# Side-chain replacements in a minibinder against ureidoglycolate hydrolase

The target is ureidoglycolate hydrolase from a Deltaproteobacteria bacterium.

Target sequence: MKIEKYPCMNLSQLPSELGQAVIRPSGEPTFKADILSYWDGIGTWQISGETGIGWFELNRRPFLGEEVERHALTPEALLCFEGAAACLVGKAKDPDTLNEGDFRAFHLEAGQGIIFPPGVWHALPFPVTEKAVFWVIFRKGTAQGDLQAVNVRQNRNFEFQIVF

Starting binder sequence: MKVKFILVDKNSLLVFLEDDDYLDFKIKKNKAEATLLVDGEVYELKREIDEDFDINDEDDRQDLYEEAIDAYEKAVDGDDDFDDFEVRRRRR

The two are predicted to dock like this:
């Protein structure tokens, strides 16, 4: 059994093929006044059907995992608003050829997020704080009707460890 | 085992070690429970602690994780007598 180690990288390094990093904006606001600064469009995604907001709470657990998942019919915004976590994200040419080289790990803290395109693989986040909490915004009902999960330990003969 | 850095939260202590190993403590009133990862193997450690343990005190934190490391090293060597921490290898 092989344990593949993934260094937790700064979210600003997220490749565009894996998703959009939602981070504190820099540069000139779209609108600026004495009482406000507003940056439009720091993340955009298009959801068909009814958009839902999920509430997702995770407790810290070992930084060792064996399962990844994806949603084929919707992008997914995973927005951290409490704590911090590492997120393993990957993209494969073919679901049946998913392997250890397809993944990278990124740090999310409160005020940050990732928008996954449809079909992008991800593991449940690994909180580095005692607990991390997220808004999840995708098509309503996705968790029940549009979930593909793969156990990579059983099916691809590797486990993953997030390293810091 | 050498400490790389630590993260302290309200009731938890995460101790990252060299070689990508780590100790993750959860602290309660009179108990410390930890998960140790070493070379992909998971160990569970636990002990009683004083109610006056202060997670924000650098010396208290250091005493705790050094005792846990020592207990793990003794358990791996087969010497488990007189340790403050109970050490158990987790099956996978």
């Amino acid at each position: 059994m092989k344990i593949e180690k993934y260094p937790c990288m700064n979210l600003s390094q997220l490749p565009s093929e894996l998703g959009q990093a939602v981070i504190r904006p820099s540069g000139e606001p779209t609108f600026k006044a004495d009482i406000l600064s507003y940056w439009d469009g720091i993340g955009t995604w298009q959801i068909s059907g009814e958009t839902g907001i999920g509430w997702f709470e995770l407790n810290r657990r070992p930084f060792l995992g064996e399962e990844v998942e994806r949603h084929a019919l919707t992008p997914e915004a995973l927005l951290c608003f409490e704590g911090a976590a590492a997120c393993l994200v990957g993209k494969a040419k073919d679901p049946d050829t998913l392997n250890e080289g397809d993944f990278r790990a990124f740090h999310l803290e409160a005020g940050q997020g990732i928008i996954f395109p449809p079909g992008v693989w991800h593991a449940l986040p690994f909180p580095v704080t005692e607990k991390a909490v997220f808004w999840v915004i995708f098509r309503k009902g996705t968790a029940q009707g549009d979930l593909q999960a793969v156990n990579v330990r059983q099916n691809r003969n590797f486990e993953f460890q997030i390293v810091f | 085992m050498k400490v790389k850095f630590i993260l302290v939260d309200k009731n938890s202590l995460l101790v990252f070690l060299e070689d990508d190993d780590y100790l993750d403590f959860k602290i309660k009133k009179n108990k410390a429970e930890a998960t140790l990862l070493v070379d992909g193997e998971v160990y569970e450690l636990k002990r009683e602690i004083d109610e006056d343990f202060d997670i924000n005190d650098e010396d208290d934190r250091q005493d705790l994780y050094e005792e846990a490391i020592d207990a793990y090293e003794k358990a791996v060597d087969g010497d488990d007598d007189f340790d403050d921490f109970e050490v158990r290898r987790r099956r996978r």

All structures and changes in binding described here are predictions, not measurements.

## Step 1: S12D + D24E + F25D + T35V

Taken as a set, S12D + D24E + F25D + T35V is predicted to bind far less tightly than the starting design, which is the first parent. In the parent, binder Ser12 on strand 2 hydrogen-bonds to target Arg60 and rests against target Glu130, while binder Asp24 on strand 3 forms a salt bridge with the same arginine. Binder Phe25 and Thr35 only graze target Arg60 and Pro62, respectively.

The variant cannot be placed reliably on the target, so its contacts are unknown. A carboxylate at position 12 might be repelled by target Glu130, and the longer Glu24 might misalign the binder's salt bridge, but no replacement can be singled out. The parent stays.

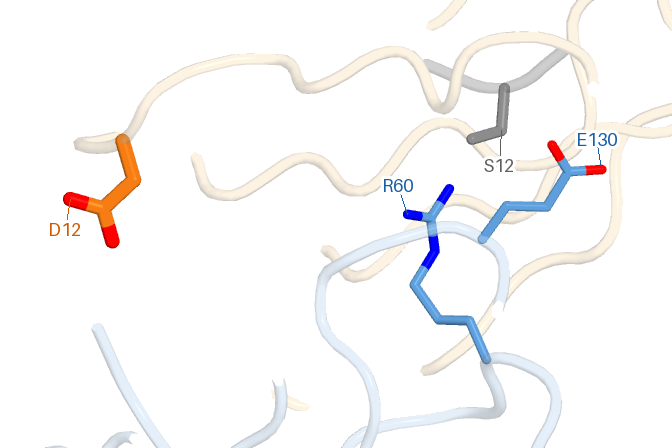
S12D near target Arg60 and Glu130, with the variant laid onto the parent's pose, the old side chain in gray, the new one in orange and target residues in blue. The close-ups each come from a single predicted structure, whose polar contacts are dashed; the description keeps to bonds found in a majority of the models.

## Step 2: F16D

With F16D, the binder is expected to bind much less tightly. Binder Phe16, on strand 2, lies against target Phe63 and Phe164, whereas the Asp16 variant has no dependable bound arrangement. The likely cause is that a small, charged side chain gives up the aromatic packing and is costly to strip of water beside nonpolar rings. Phe16 is retained.

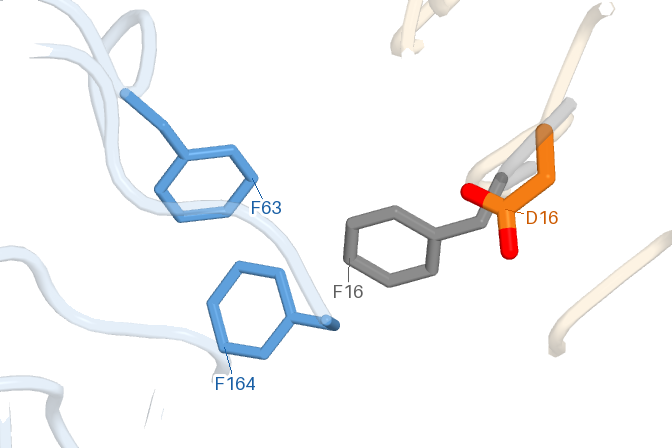
F16D beside target Phe63 and Phe164.

## Step 3: D9N + S12I + F16L + D24Q

For D9N + S12I + F16L + D24Q, the computed result is a large loss of binding relative to the parent. Binder Asp9, on strand 1, originally hydrogen-bonds to the backbone of target Glu130, despite their like charges. The other replacements remove the binder's Ser12 hydroxyl and Asp24 charge, both directed at target Arg60, along with its Phe16 ring.

No trustworthy complex emerges. Any relief of repulsion at position 9 is plausibly outweighed by the other changes, though their effects cannot be separated. None is carried forward.

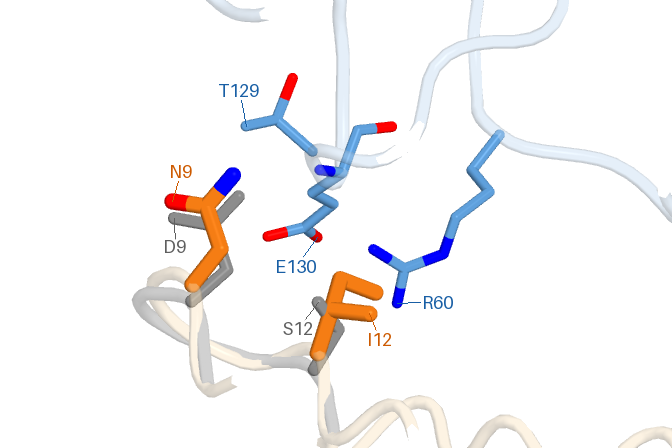
D9N and S12I laid onto the parent's pose, with target Arg60, Thr129 and Glu130.

## Step 4: K26R

Variant K26R is predicted to be roughly affinity-preserving. Binder Lys26, on strand 3, just brushes target Arg60, and the arginine that replaces it makes no lasting contact. Keeping the same charge at a marginal position seems to change little. The parent is unchanged.

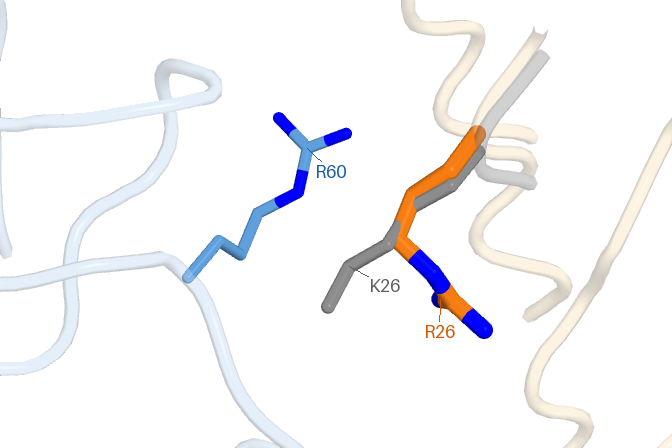
K26R near target Arg60.

## Step 5: K4M + L7W + Y22W + T35I

K4M + L7W + Y22W + T35I appears to impair modelled binding severely. In the parent, binder Lys4 hydrogen-bonds to the backbone of target Phe164. Binder Tyr22 leans on target Phe63 and hydrogen-bonds to its backbone, while binder Leu7 and Thr35 lightly touch target Val128 and Pro62, respectively.

The variant's placement is too uncertain to give new contacts. The bulky tryptophans may crowd the interface, but that is a guess when the replacements come together. The set is dropped.

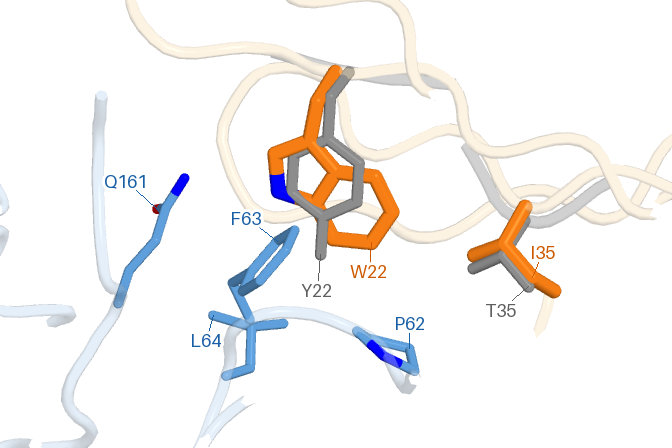
Y22W and T35I with target Pro62, Phe63, Leu64 and Gln161.

## Step 6: S12K

Taken alone, the S12K variant is predicted to bind less tightly than the parent. Binder Lys12 still lies against target Glu130, but it loses the serine's hydrogen bond to target Arg60 and presses a positive charge against that arginine. The site is flanked by opposite charges, which probably explains why a small, neutral hydroxyl suits it better. Ser12 stays.

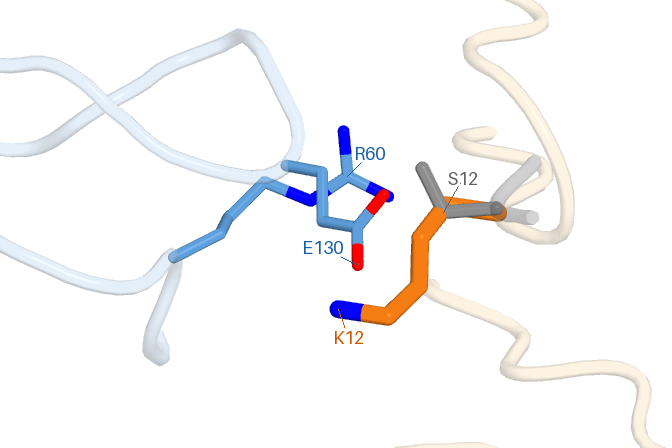
S12K with target Arg60 and Glu130.

## Step 7: D21S

With D21S, the binder is expected to bind more tightly. Neither aspartate nor serine at this strand 3 position keeps up a contact with the target, so the contacts do not explain the gain. Serine generally suits a β-strand better than aspartate and here thins out a run of acidic binder residues, making an indirect effect possible. This variant becomes the parent.

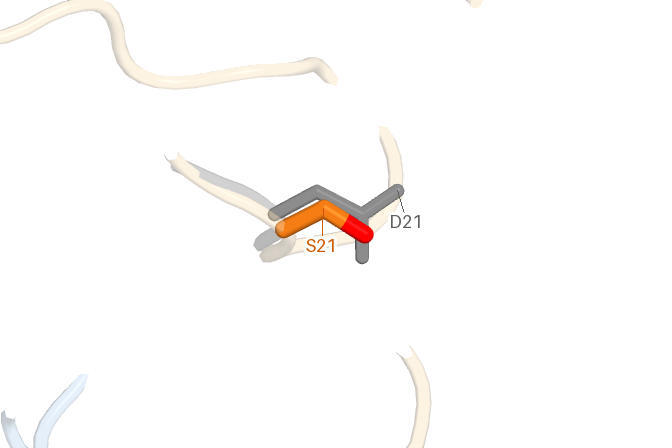
D21S, with no target residue close enough to be drawn.

## Step 8: Y22Q

For Y22Q, the computed result is a large gain in binding over the parent. Binder Tyr22, on strand 3, sits against target Pro62 and Phe63 and hydrogen-bonds to the latter's backbone. Gln22 keeps only the packing against target Phe63.

A gain despite lost contacts has no obvious explanation in the contacts themselves. The slimmer, more flexible glutamine may let the surrounding sheet settle better against the target. Y22Q joins D21S in the parent.

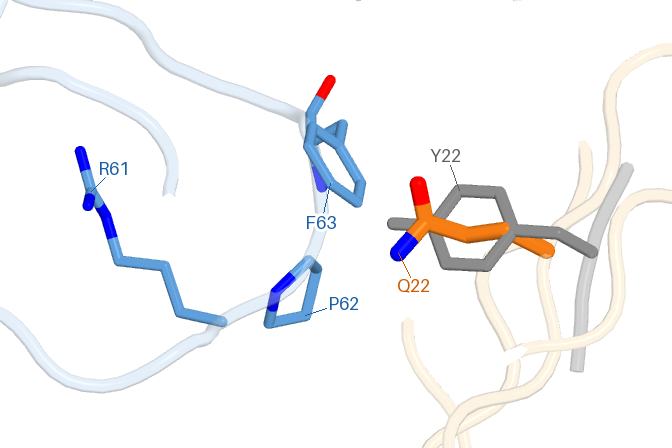
Y22Q with target Arg61, Pro62 and Phe63.

## Step 9: R91K

Variant R91K is modelled as leaving affinity about the same. Binder position 91 lies in a loop, and neither side chain engages the target consistently. A replacement that conserves charge there would be expected to matter little. The parent keeps Arg91.

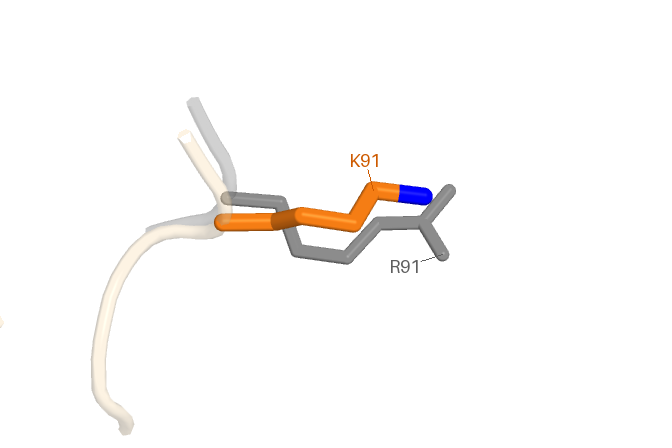
R91K, with no target residue near enough to appear.

## Step 10: L7Y + F16S + Q22F + L37R

L7Y + F16S + Q22F + L37R appears to weaken predicted binding greatly. In the parent, binder Leu7 skims target Val128, binder Phe16 and Gln22 both meet target Phe63, and binder Leu37 on strand 4 nestles against target Leu64 and Gln161.

The variant yields no credible bound structure. It loses the ring at binder position 16, restores one at 22 and puts a charge in place of the nonpolar Leu37. Steps 2 and 8 make the first two changes suspect, without showing their share of this loss. The parent stands.

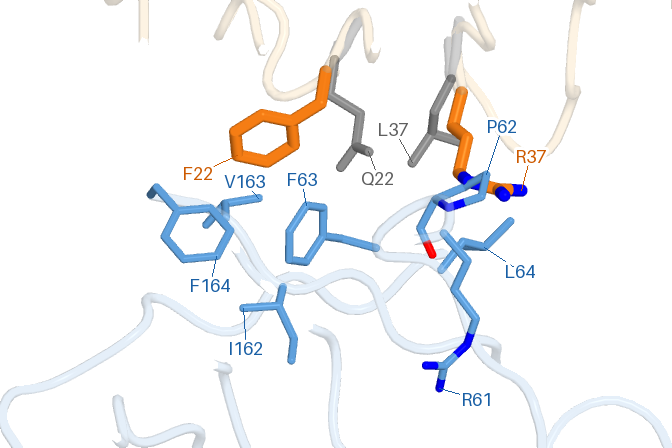
Q22F and L37R laid onto the parent's pose, with target Arg61 to Leu64 and Ile162 to Phe164.

## Step 11: L7F

On its own, L7F is predicted to make the binder hold the target less tightly than the parent does. Binder Leu7, on strand 1, scarcely reaches target Val128, whereas Phe7 makes fuller contact with it. That added contact does not account for the loss. The rigid ring may fit poorly among its neighbours or nudge the binder out of position. Leu7 is kept.

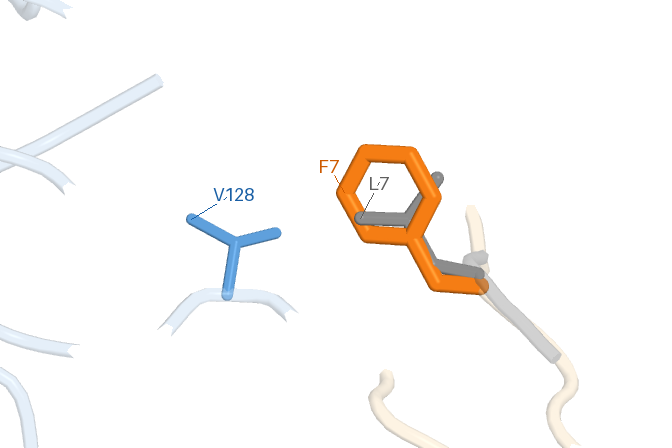
L7F beside target Val128.

## Step 12: F25I + K26R + V42I + E44D

With F25I + K26R + V42I + E44D, the binder is expected to bind more tightly. On binder strand 3, Ile25 remains at the fringe of target Arg60, and Arg26 now brings a like charge near that residue. On strand 5, binder Ile42 rests on target Pro62 as the valine did, and position 44 still has no persistent contact. Elsewhere, binder Leu14 gains contact with target Val128.

That new contact suggests a small shift in how the sheet sits, but no single replacement earns the credit. K26R alone makes little difference in the earlier parent of step 4. All four are carried forward.

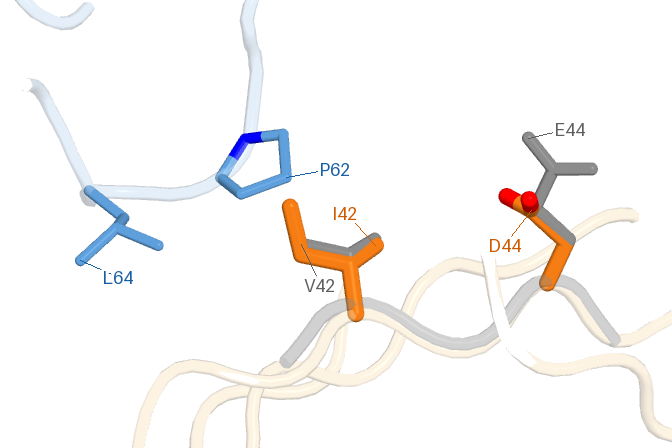
V42I and E44D with target Pro62 and Leu64.

## Step 13: Q22Y

For Q22Y, the computed result is a large loss of binding relative to the parent. In this parent, binder Gln22 both touches target Phe63 and hydrogen-bonds to the backbone of target Ile162. Tyrosine gives up that bond and recovers its earlier interactions with target Pro62 and Phe63.

The reversal agrees with step 8 in a different background. The bond to target Ile162 may contribute, but it is not seen when glutamine first brings its gain, so size or flexibility probably matters too. Gln22 stays.

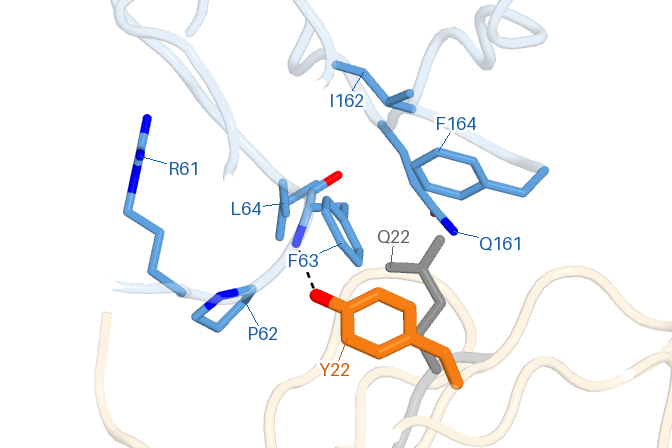
Q22Y with target Arg61 to Leu64, Gln161, Ile162 and Phe164.

## Step 14: L37Y

Variant L37Y is predicted to be affinity-lowering. Binder Tyr37 meets target Leu64 and Gln161 just as leucine does, so the contact partners do not explain the difference. A compact aliphatic side chain may fit this space better than a longer ring carrying a hydroxyl. The parent retains Leu37.

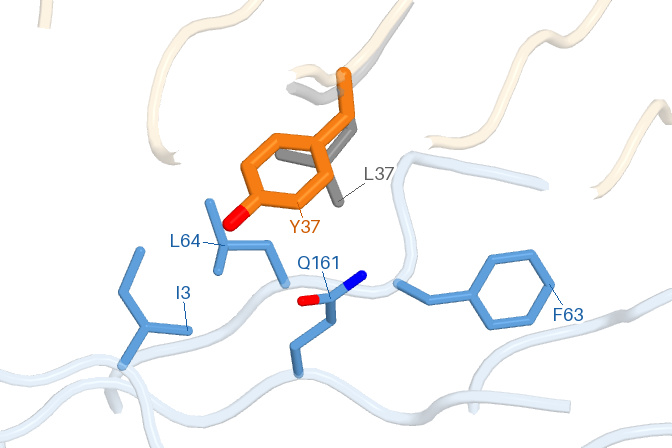
L37Y with target Ile3, Phe63, Leu64 and Gln161.

## Step 15: I42V

I42V appears to have essentially no effect on predicted binding. Both branched side chains at binder position 42 lie against target Pro62, so the extra carbon of isoleucine seems dispensable. This suggests that the gain in step 12 comes from the other replacements, singly or together. The parent keeps Ile42.

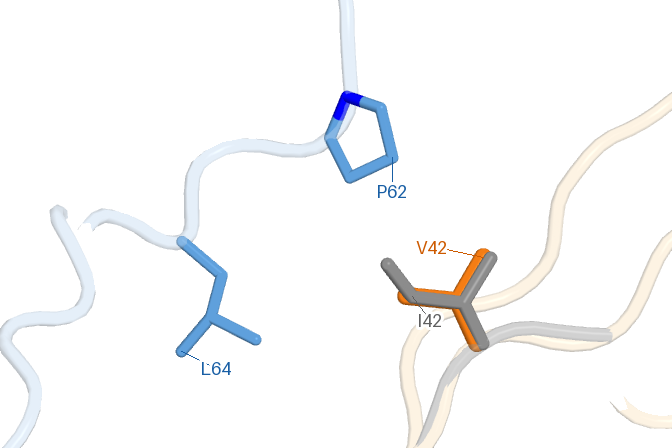
I42V with target Pro62 and Leu64.

## The resulting design

The best design carries D21S + Y22Q + F25I + K26R + V42I + E44D. It is predicted to bind far more tightly than the starting design, and its interface is modelled with confidence.

Final binder sequence: MKVKFILVDKNSLLVFLEDDSQLDIRIKKNKAEATLLVDGEIYDLKREIDEDFDINDEDDRQDLYEEAIDAYEKAVDGDDDFDDFEVRRRRR

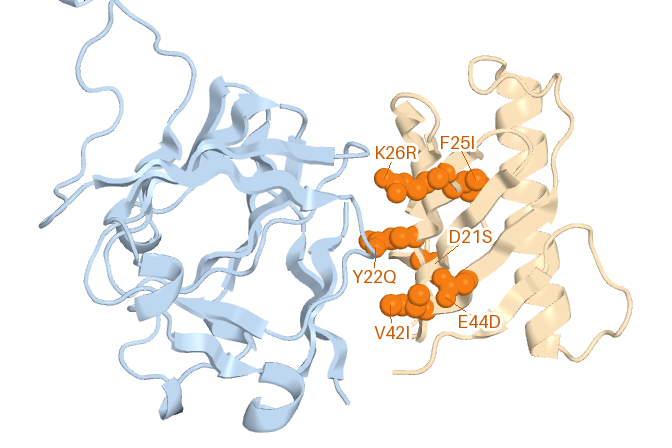
The whole final complex, with the target in pale blue, the binder in pale orange and side chains that differ from the start as orange spheres.

## What this target wants from a binder

The predictions favor a β-sheet that covers target Phe63 and Phe164 with nonpolar side chains. Binder Phe16 contacts both and has the clearest support, since aspartate alone there causes a large predicted loss. Binder Phe5 and Leu14 complete the patch, though neither is varied. Beside it, glutamine is strongly preferred to tyrosine at binder position 22. Leucine suits binder position 37 against target Leu64 and Gln161, and either valine or isoleucine serves at 42 against target Pro62.

Around target Arg60, the favored design has a small, neutral hydrogen-bonding residue at binder position 12 and an aspartate at 24, although the latter is changed only alongside other residues. Binder Asp20 and Arg92 form salt bridges with target Lys5 and Glu159, and binder Lys4 and Asp9 hydrogen-bond to the target backbone, but their individual worth is untested. The predictions also favor binder Ser21 and the step 12 replacements as a group, so positions with little direct contact deserve attention.

The changes to avoid in the binder are an acid in place of Phe16, a positive charge at position 12, and aromatic rings at 7, 22 and 37. At positions 7 and 22, a ring can add packing against the target and still lower predicted affinity.